Nanobody Design Against a PqqD Family Protein

The target was a PqqD family protein from Paracoccaceae, with this sequence: MSYVVSPDCVACDVDGGLAILNLKTNLYFGLDEVGAEVWGLLKEPTSVPELAQSIASNFEVSQAECENDISRLLDEMAQNGLVVRA

The site combined strand residues with a helical surface bearing both hydrophobic and acidic side chains. The binder, a nanobody, began as: QVQLVESGGGLVQAGGSLRLSCAASRSIGSYYRMGWYRQAPGKQRELVADISRFGRTNYADSVKGRFTIARDNAKNTAYLQMNSLKPEDTAVYYCNAKSFNENLPDLWGQGTQVTVSS

Structure prediction before any mutation:
């Protein structure tokens, strides 16, 4: 249930978010400020409930469905090799 | 294949309001930003507003304070509330979705005409 960023990726802060390069695939990804916060928290192994609590606290995002939205983002990030299960 | 379908356009007098909707035909997967662009005759297509899966918004300066974008992730639908409409807002409005994967192409709707008469 925990995730951590992939060691095969490098990230760079950009205006309004984060750019990520997967060094194994040479594909680029862009995240907004909420996604950038998720990435930062995942520099250490972190669970979806822990991520949701921190994100909901920090960003005033939509509240109720934050865990579901984070879980969907992580599924997509995992499919693209940006995060791995810990 | 995900399709984007716009609705809610039309003719309205200056000062009036319209609400646009953009529904995706199924889950949008990695297409995590939805929004609207507009194009008036003889002009380049320009961003109007967009919103991320987490509710983070951007607005063009020309619409700030008058337009509000919202999103219902469960329905895969975005909404643009357009208040205090001006003749300058007359354009075809196109729904757009962007993936966080920069190698995937954007999705575009067919467009809906908004006409604001004085």
């Amino acid at each position: 249930m925990s995730y951590v960023v992939s060691p095969d990726c490098v990230a760079c802060d950009v205006d309004g978010g984060l750019a990520i390069l997967n060094l194994k695939t040479n594909l680029y990804f862009g995240l907004d400020e909420v996604g950038a916060e998720v990435w930062g928290l995942l520099k250490e192994p972190t669970s979806v409930p822990e991520l949701a609590q921190s994100i909901a606290s920090n960003f005033e995002v939509s509240q109720a469905e934050c865990e579901n939205d984070i879980s969907r983002l992580l599924d997509e990030m995992a499919q693209n090799g940006l995060v791995v299960r810990a | 294949q995900v399709q984007l379908v716009e609705s809610g356009g039309g003719l309205v007098q200056a000062g009036g309001s319209l609400r646009l909707s953009c529904a995706a035909s199924r889950s949008i997967g990695s297409y995590y930003r939805m929004g609207w662009y507009r194009q008036a005759p003889g002009k380049q297509r320009e961003l109007v507003a967009d919103i991320s899966r987490f509710g983070r918004t951007n607005y063009a300066d020309s619409v700030k304070g008058r337009f509000t974008i919202a999103r219902d992730n469960a329905k895969n639908t975005a909404y643009l509330q357009m208040n205090s409409l001006k003749p300058e807002d007359t354009a075809v409005y196109y729904c757009n979705a962007k993936s966080f994967n920069e190698n995937l192409p954007d999705l575009w709707g067919q467009g809906t005409q908004v006409t604001v008469s004085s």

All structures, gains, losses and ties described here were computed rather than measured. Numbering is sequential along each chain and follows no antibody scheme.

Initially, the binder's CDR3 loop lay along target strand L27 to L31, while CDR1 and CDR2 reached target D32 and the helices. Each candidate was built from the best design so far, the current lead, and compared with it.

The first candidate was G29R/S30T/Y32N. Binder G29 and S30 had touched target E76, while Y32 rested on target L31 and hydrogen-bonded to D32. Predicted affinity increased, and all three substitutions were kept. N32 now bonded to the backbone of target G30, and binder R53 shifted from target D69 to L73, forming a salt bridge with E76. Removing the bulky ring may have allowed this rearrangement, although no substitution was tested alone.

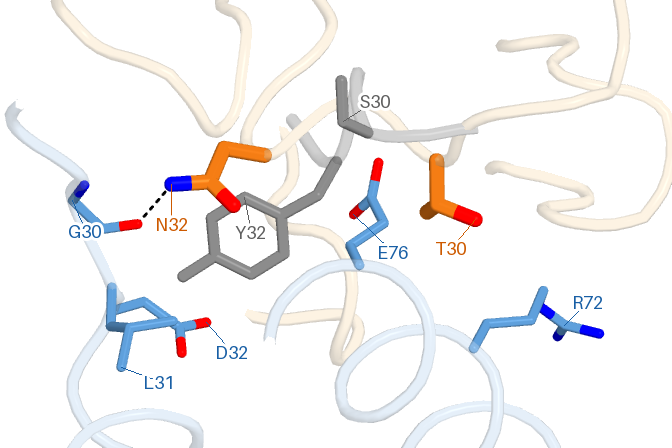
Y32N and S30T with target G30, L31, D32, R72 and E76, showing old side chains in gray, new ones in orange and target residues in blue. Here and below, any dashes link polar atoms that lie close in one sampled model; the description keeps to bonds found in a majority of the models.

E102L altered a residue that paired backbones with target Y28 and lay against Y28 to G30. The candidate scored level with the current lead, which stayed. Leucine made the same contacts, suggesting that they did not require a charge.

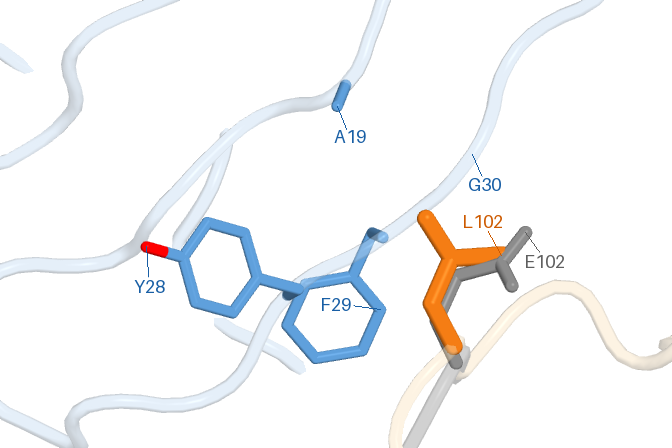
E102L with target A19, Y28, F29 and G30.

In R33H, the outgoing arginine had only grazed target D32. The result was a poorer predicted binder. Histidine grazed D32 too, and binder N73 lost its hydrogen bond to target D69. The local contacts did not explain the decline, though lost attraction to an acidic surface might.

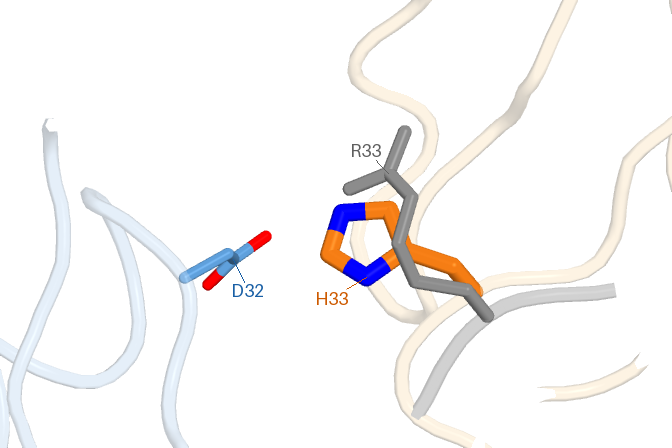
R33H beside target D32.

N32W replaced the asparagine bonded to the backbone of target G30. Predicted affinity decreased sharply. Tryptophan gave up that bond and settled on target L73, which binder R53 and F54 both ceased to touch. The large ring apparently displaced its neighbors.

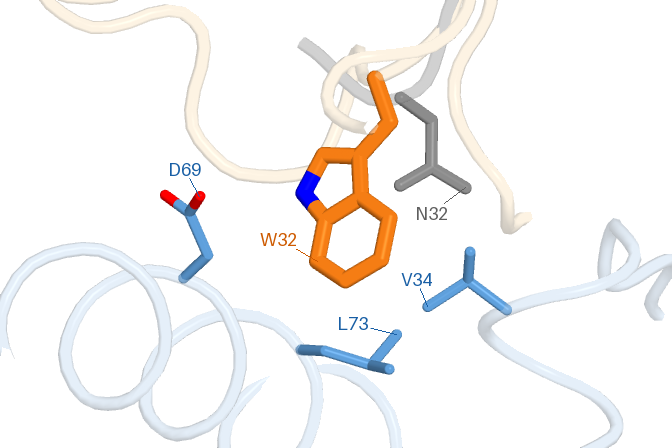
N32W with target V34, D69 and L73, the old binder laid onto the new pose.

Next came T30V/N32F/F100I. Binder T30 had brushed target R72 and E76, and N32 had bonded to target G30. F100 had paired backbones with G30 while sitting among target F29, L31, L73, M77 and L82. This candidate scored far below the current lead and could not be placed reliably on the target. Crowding at 32 and poorer filling at 100 were both plausible causes.

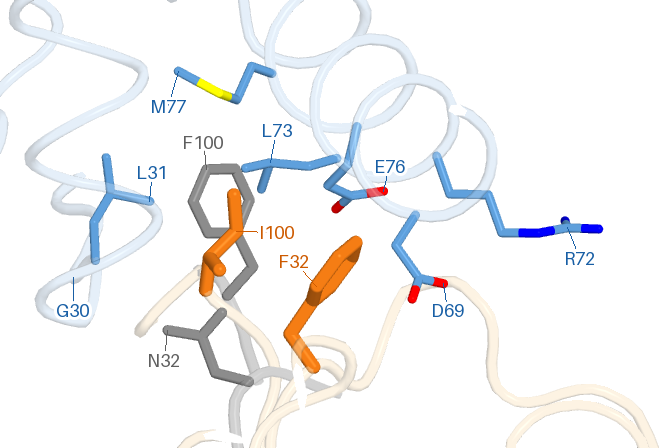
F100I and N32F with target G30, L31, L73, E76 and M77.

N103F changed a residue that leaned on target L27 and hydrogen-bonded to the Y28 backbone. It was predicted to bind much more weakly. No dependable binding geometry emerged, but a phenyl ring cannot hydrogen-bond as asparagine does, and it may have been too large for the strand edge.

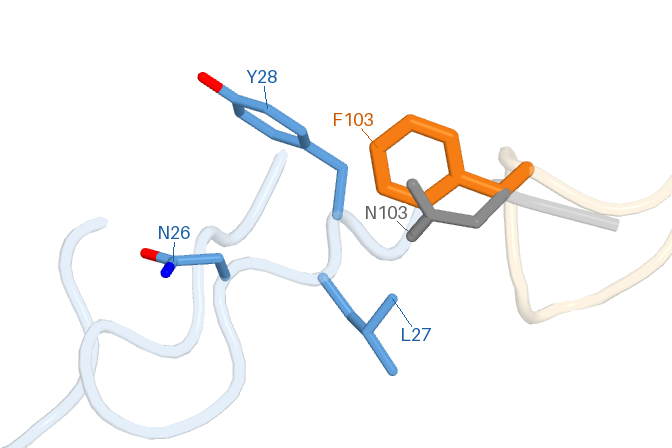
N103F with target N26, L27 and Y28.

R29Y/F54I/E102F involved all three loops. Binder R29 had skimmed target E76, F54 had covered target V34, D69, I70 and L73, and E102 had followed the strand. The candidate greatly underperformed in silico, and its placement was uncertain. Isoleucine may have covered the helical patch poorly, but the three effects could not be separated.

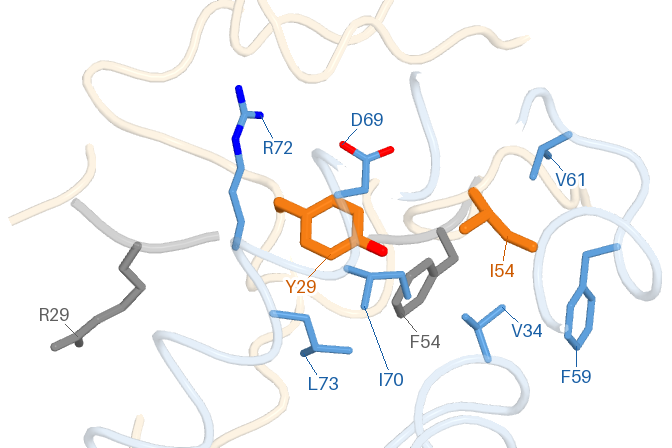
F54I and R29Y with target V34, D69, I70, R72 and L73.

In I28P/R29T/N103D, binder I28 had lacked a stable contact, R29 had scarcely reached target E76, and N103 had held target L27 and Y28. This was a better predicted binder and became the current lead. T29 hydrogen-bonded to E76, D103 preserved the asparagine's contacts, and P28 still had no steady partner. The new bond may have helped, as might a loop stiffened by proline.

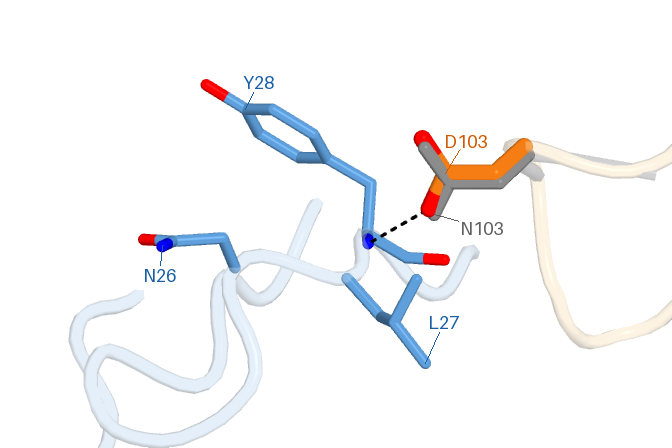
N103D with target N26, L27 and Y28.

S52R replaced a serine hydrogen-bonded to target D32. It scored above the current lead and was adopted. Arginine only brushed D32, so direct contacts did not account for the gain. Longer-range attraction to target D32 and E33 was a possible reason.

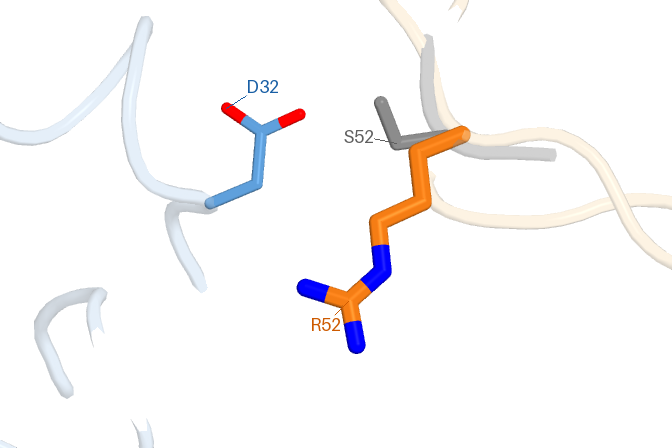
S52R beside target D32.

R53H/F54Y/F100W changed three residues that all touched target L73, with R53 also forming a salt bridge to E76. A large decrease in predicted affinity followed. H53, Y54 and W100 made hydrogen bonds to target D32, D69 and E76, respectively, but none retained L73. Added polar bonds seemingly could not compensate for lost hydrophobic packing.

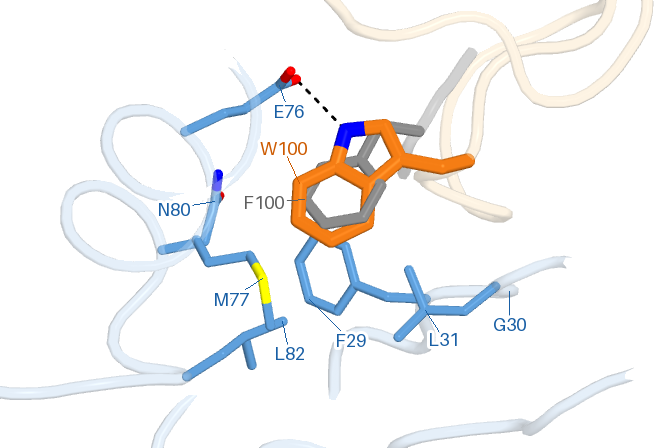
F100W with target F29, L31, E76, M77 and L82.

E102L was then applied to the updated lead, where the glutamate still lay along target Y28 to G30. Predicted affinity was essentially unchanged, and the substitution was not kept. The contacts again persisted, as expected if backbone pairing mattered most here.

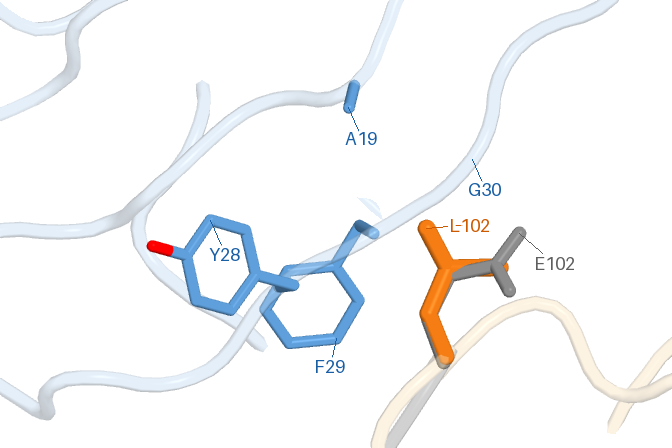
E102L against target A19 and Y28 to G30.

T29S/T30S/F100I altered two threonines hydrogen-bonded to target E76, along with the phenylalanine in the hydrophobic pocket. It was a far poorer predicted binder. Both serines made only glancing contact, and I100 kept its backbone pairing but lost target L73 and L82. An underfilled pocket probably contributed, alongside the lost bonds.

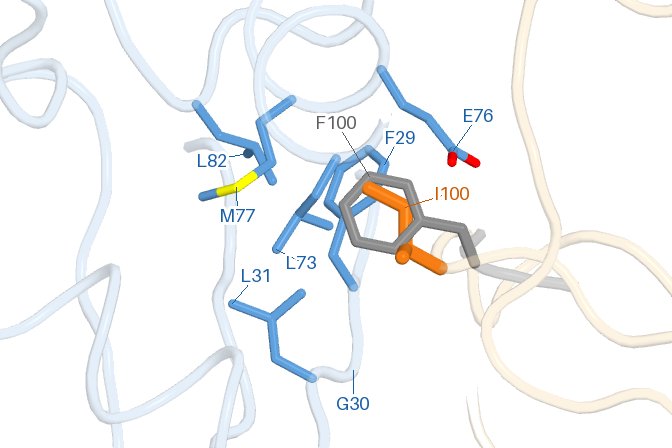
F100I with target F29, L31, L73, M77 and L82.

R53T shortened the side chain spanning target L73 and E76. The candidate scored far below the current lead. Threonine merely grazed target D32, and binder F100 also lost hold of target G30 and L73. The long arginine therefore appeared to support neighboring packing as well as supplying charge.

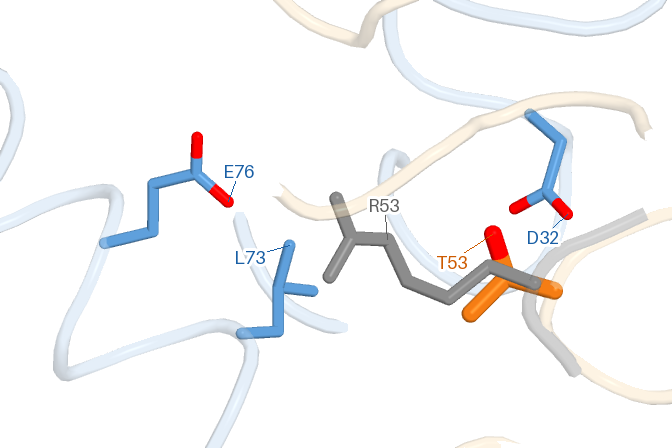
R53T with target D32, L73 and E76.

In T29D/F54Y/R56V, binder T29 had bonded to target E76, F54 had covered the helical patch, and R56 had formed a salt bridge with target E33. Predicted affinity decreased steeply, and the modelled complex was too uncertain to read. Adding a carboxylate and removing a positive charge may both have been costly near acidic residues, as may the tyrosine hydroxyl.

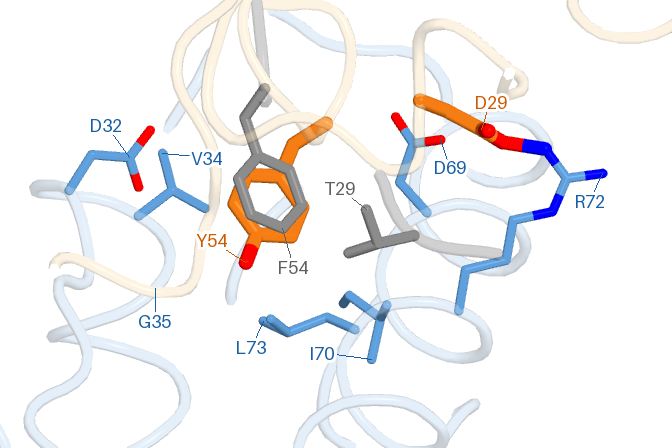
F54Y and T29D with target V34, D69, I70, R72 and L73.

F100Y added a hydroxyl to the ring lying among target F29, L31, L73, M77 and L82. It was predicted to bind more weakly. Tyrosine hydrogen-bonded to target N80 and the E76 backbone but left L31, L73 and L82. Satisfying the hydroxyl probably drew the ring away from its hydrophobic partners.

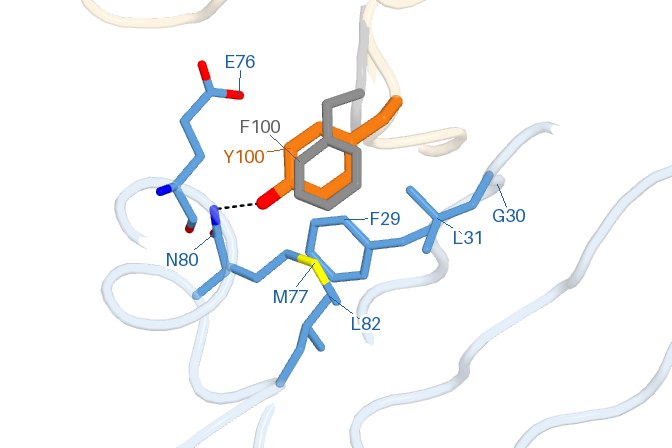
F100Y with target F29, L31, E76, M77, N80 and L82.

T30S/R52K/E102L followed. Binder T30 had bonded to target E76 through its backbone, R52 had brushed target D32, and E102 had lined the strand. The candidate outperformed the current lead in silico and replaced it. S30 added a side-chain bond to E76, and K52 lay against D32 and formed a salt bridge with target E33, although binder R53 lost its bridge to E76. Because E102L had been neutral alone, the gain likely came from position 30, 52 or both.

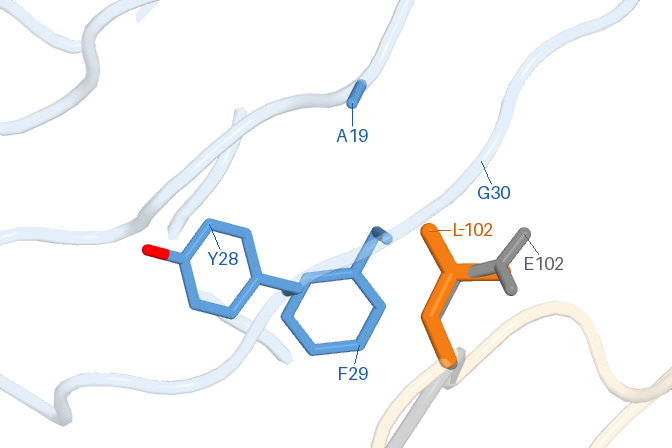
E102L alongside target A19, Y28, F29 and G30.

K52N exchanged the lysine at target D32 and E33 for a neutral amide. Predicted affinity decreased, so lysine stayed. Asparagine hydrogen-bonded to D32, as the original serine had, but lacked the E33 salt bridge. Together with S52R, this suggested that positive charge was worth more here than a neutral hydrogen bond.

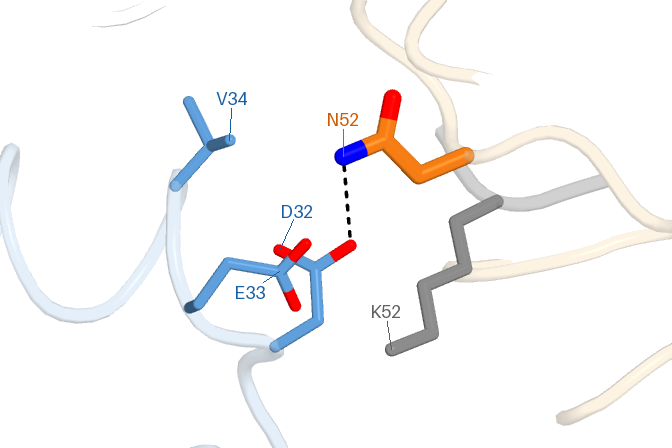
K52N with target D32, E33 and V34.

The best design thus carried I28P/G29T/Y32N/S52K/E102L/N103D, with position 30 back to serine. It was a far better predicted binder than the starting nanobody and had a confidently modelled interface. Its sequence was: QVQLVESGGGLVQAGGSLRLSCAASRSPTSYNRMGWYRQAPGKQRELVADIKRFGRTNYADSVKGRFTIARDNAKNTAYLQMNSLKPEDTAVYYCNAKSFNLDLPDLWGQGTQVTVSS

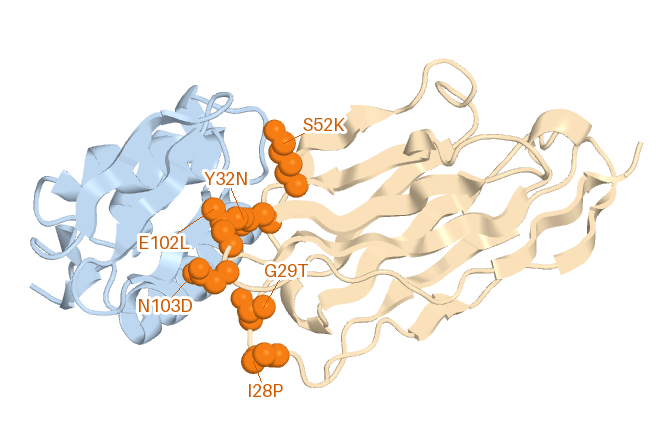
The final complex, with the target in pale blue, the binder in pale orange and side chains that differ from the start as orange spheres.

Overall, the predictions favored a core of binder F100 in the pocket of target F29, L73, M77 and L82, binder F54 on the patch around target V34 and I70, and the long R53 against target L73. Along the target strand, they favored backbone pairing by binder residues 100 and 102, with glutamate or leucine at 102, and compact polar side chains at 32 and 103. At the acidic rim, they favored small hydroxyl residues at binder positions 29 and 30, facing target E76, and a positive charge at 52, facing target D32 and E33. They disfavored aromatic rings at binder positions 32 and 103, loss of R33 or R53, and trading core packing for extra hydrogen bonds.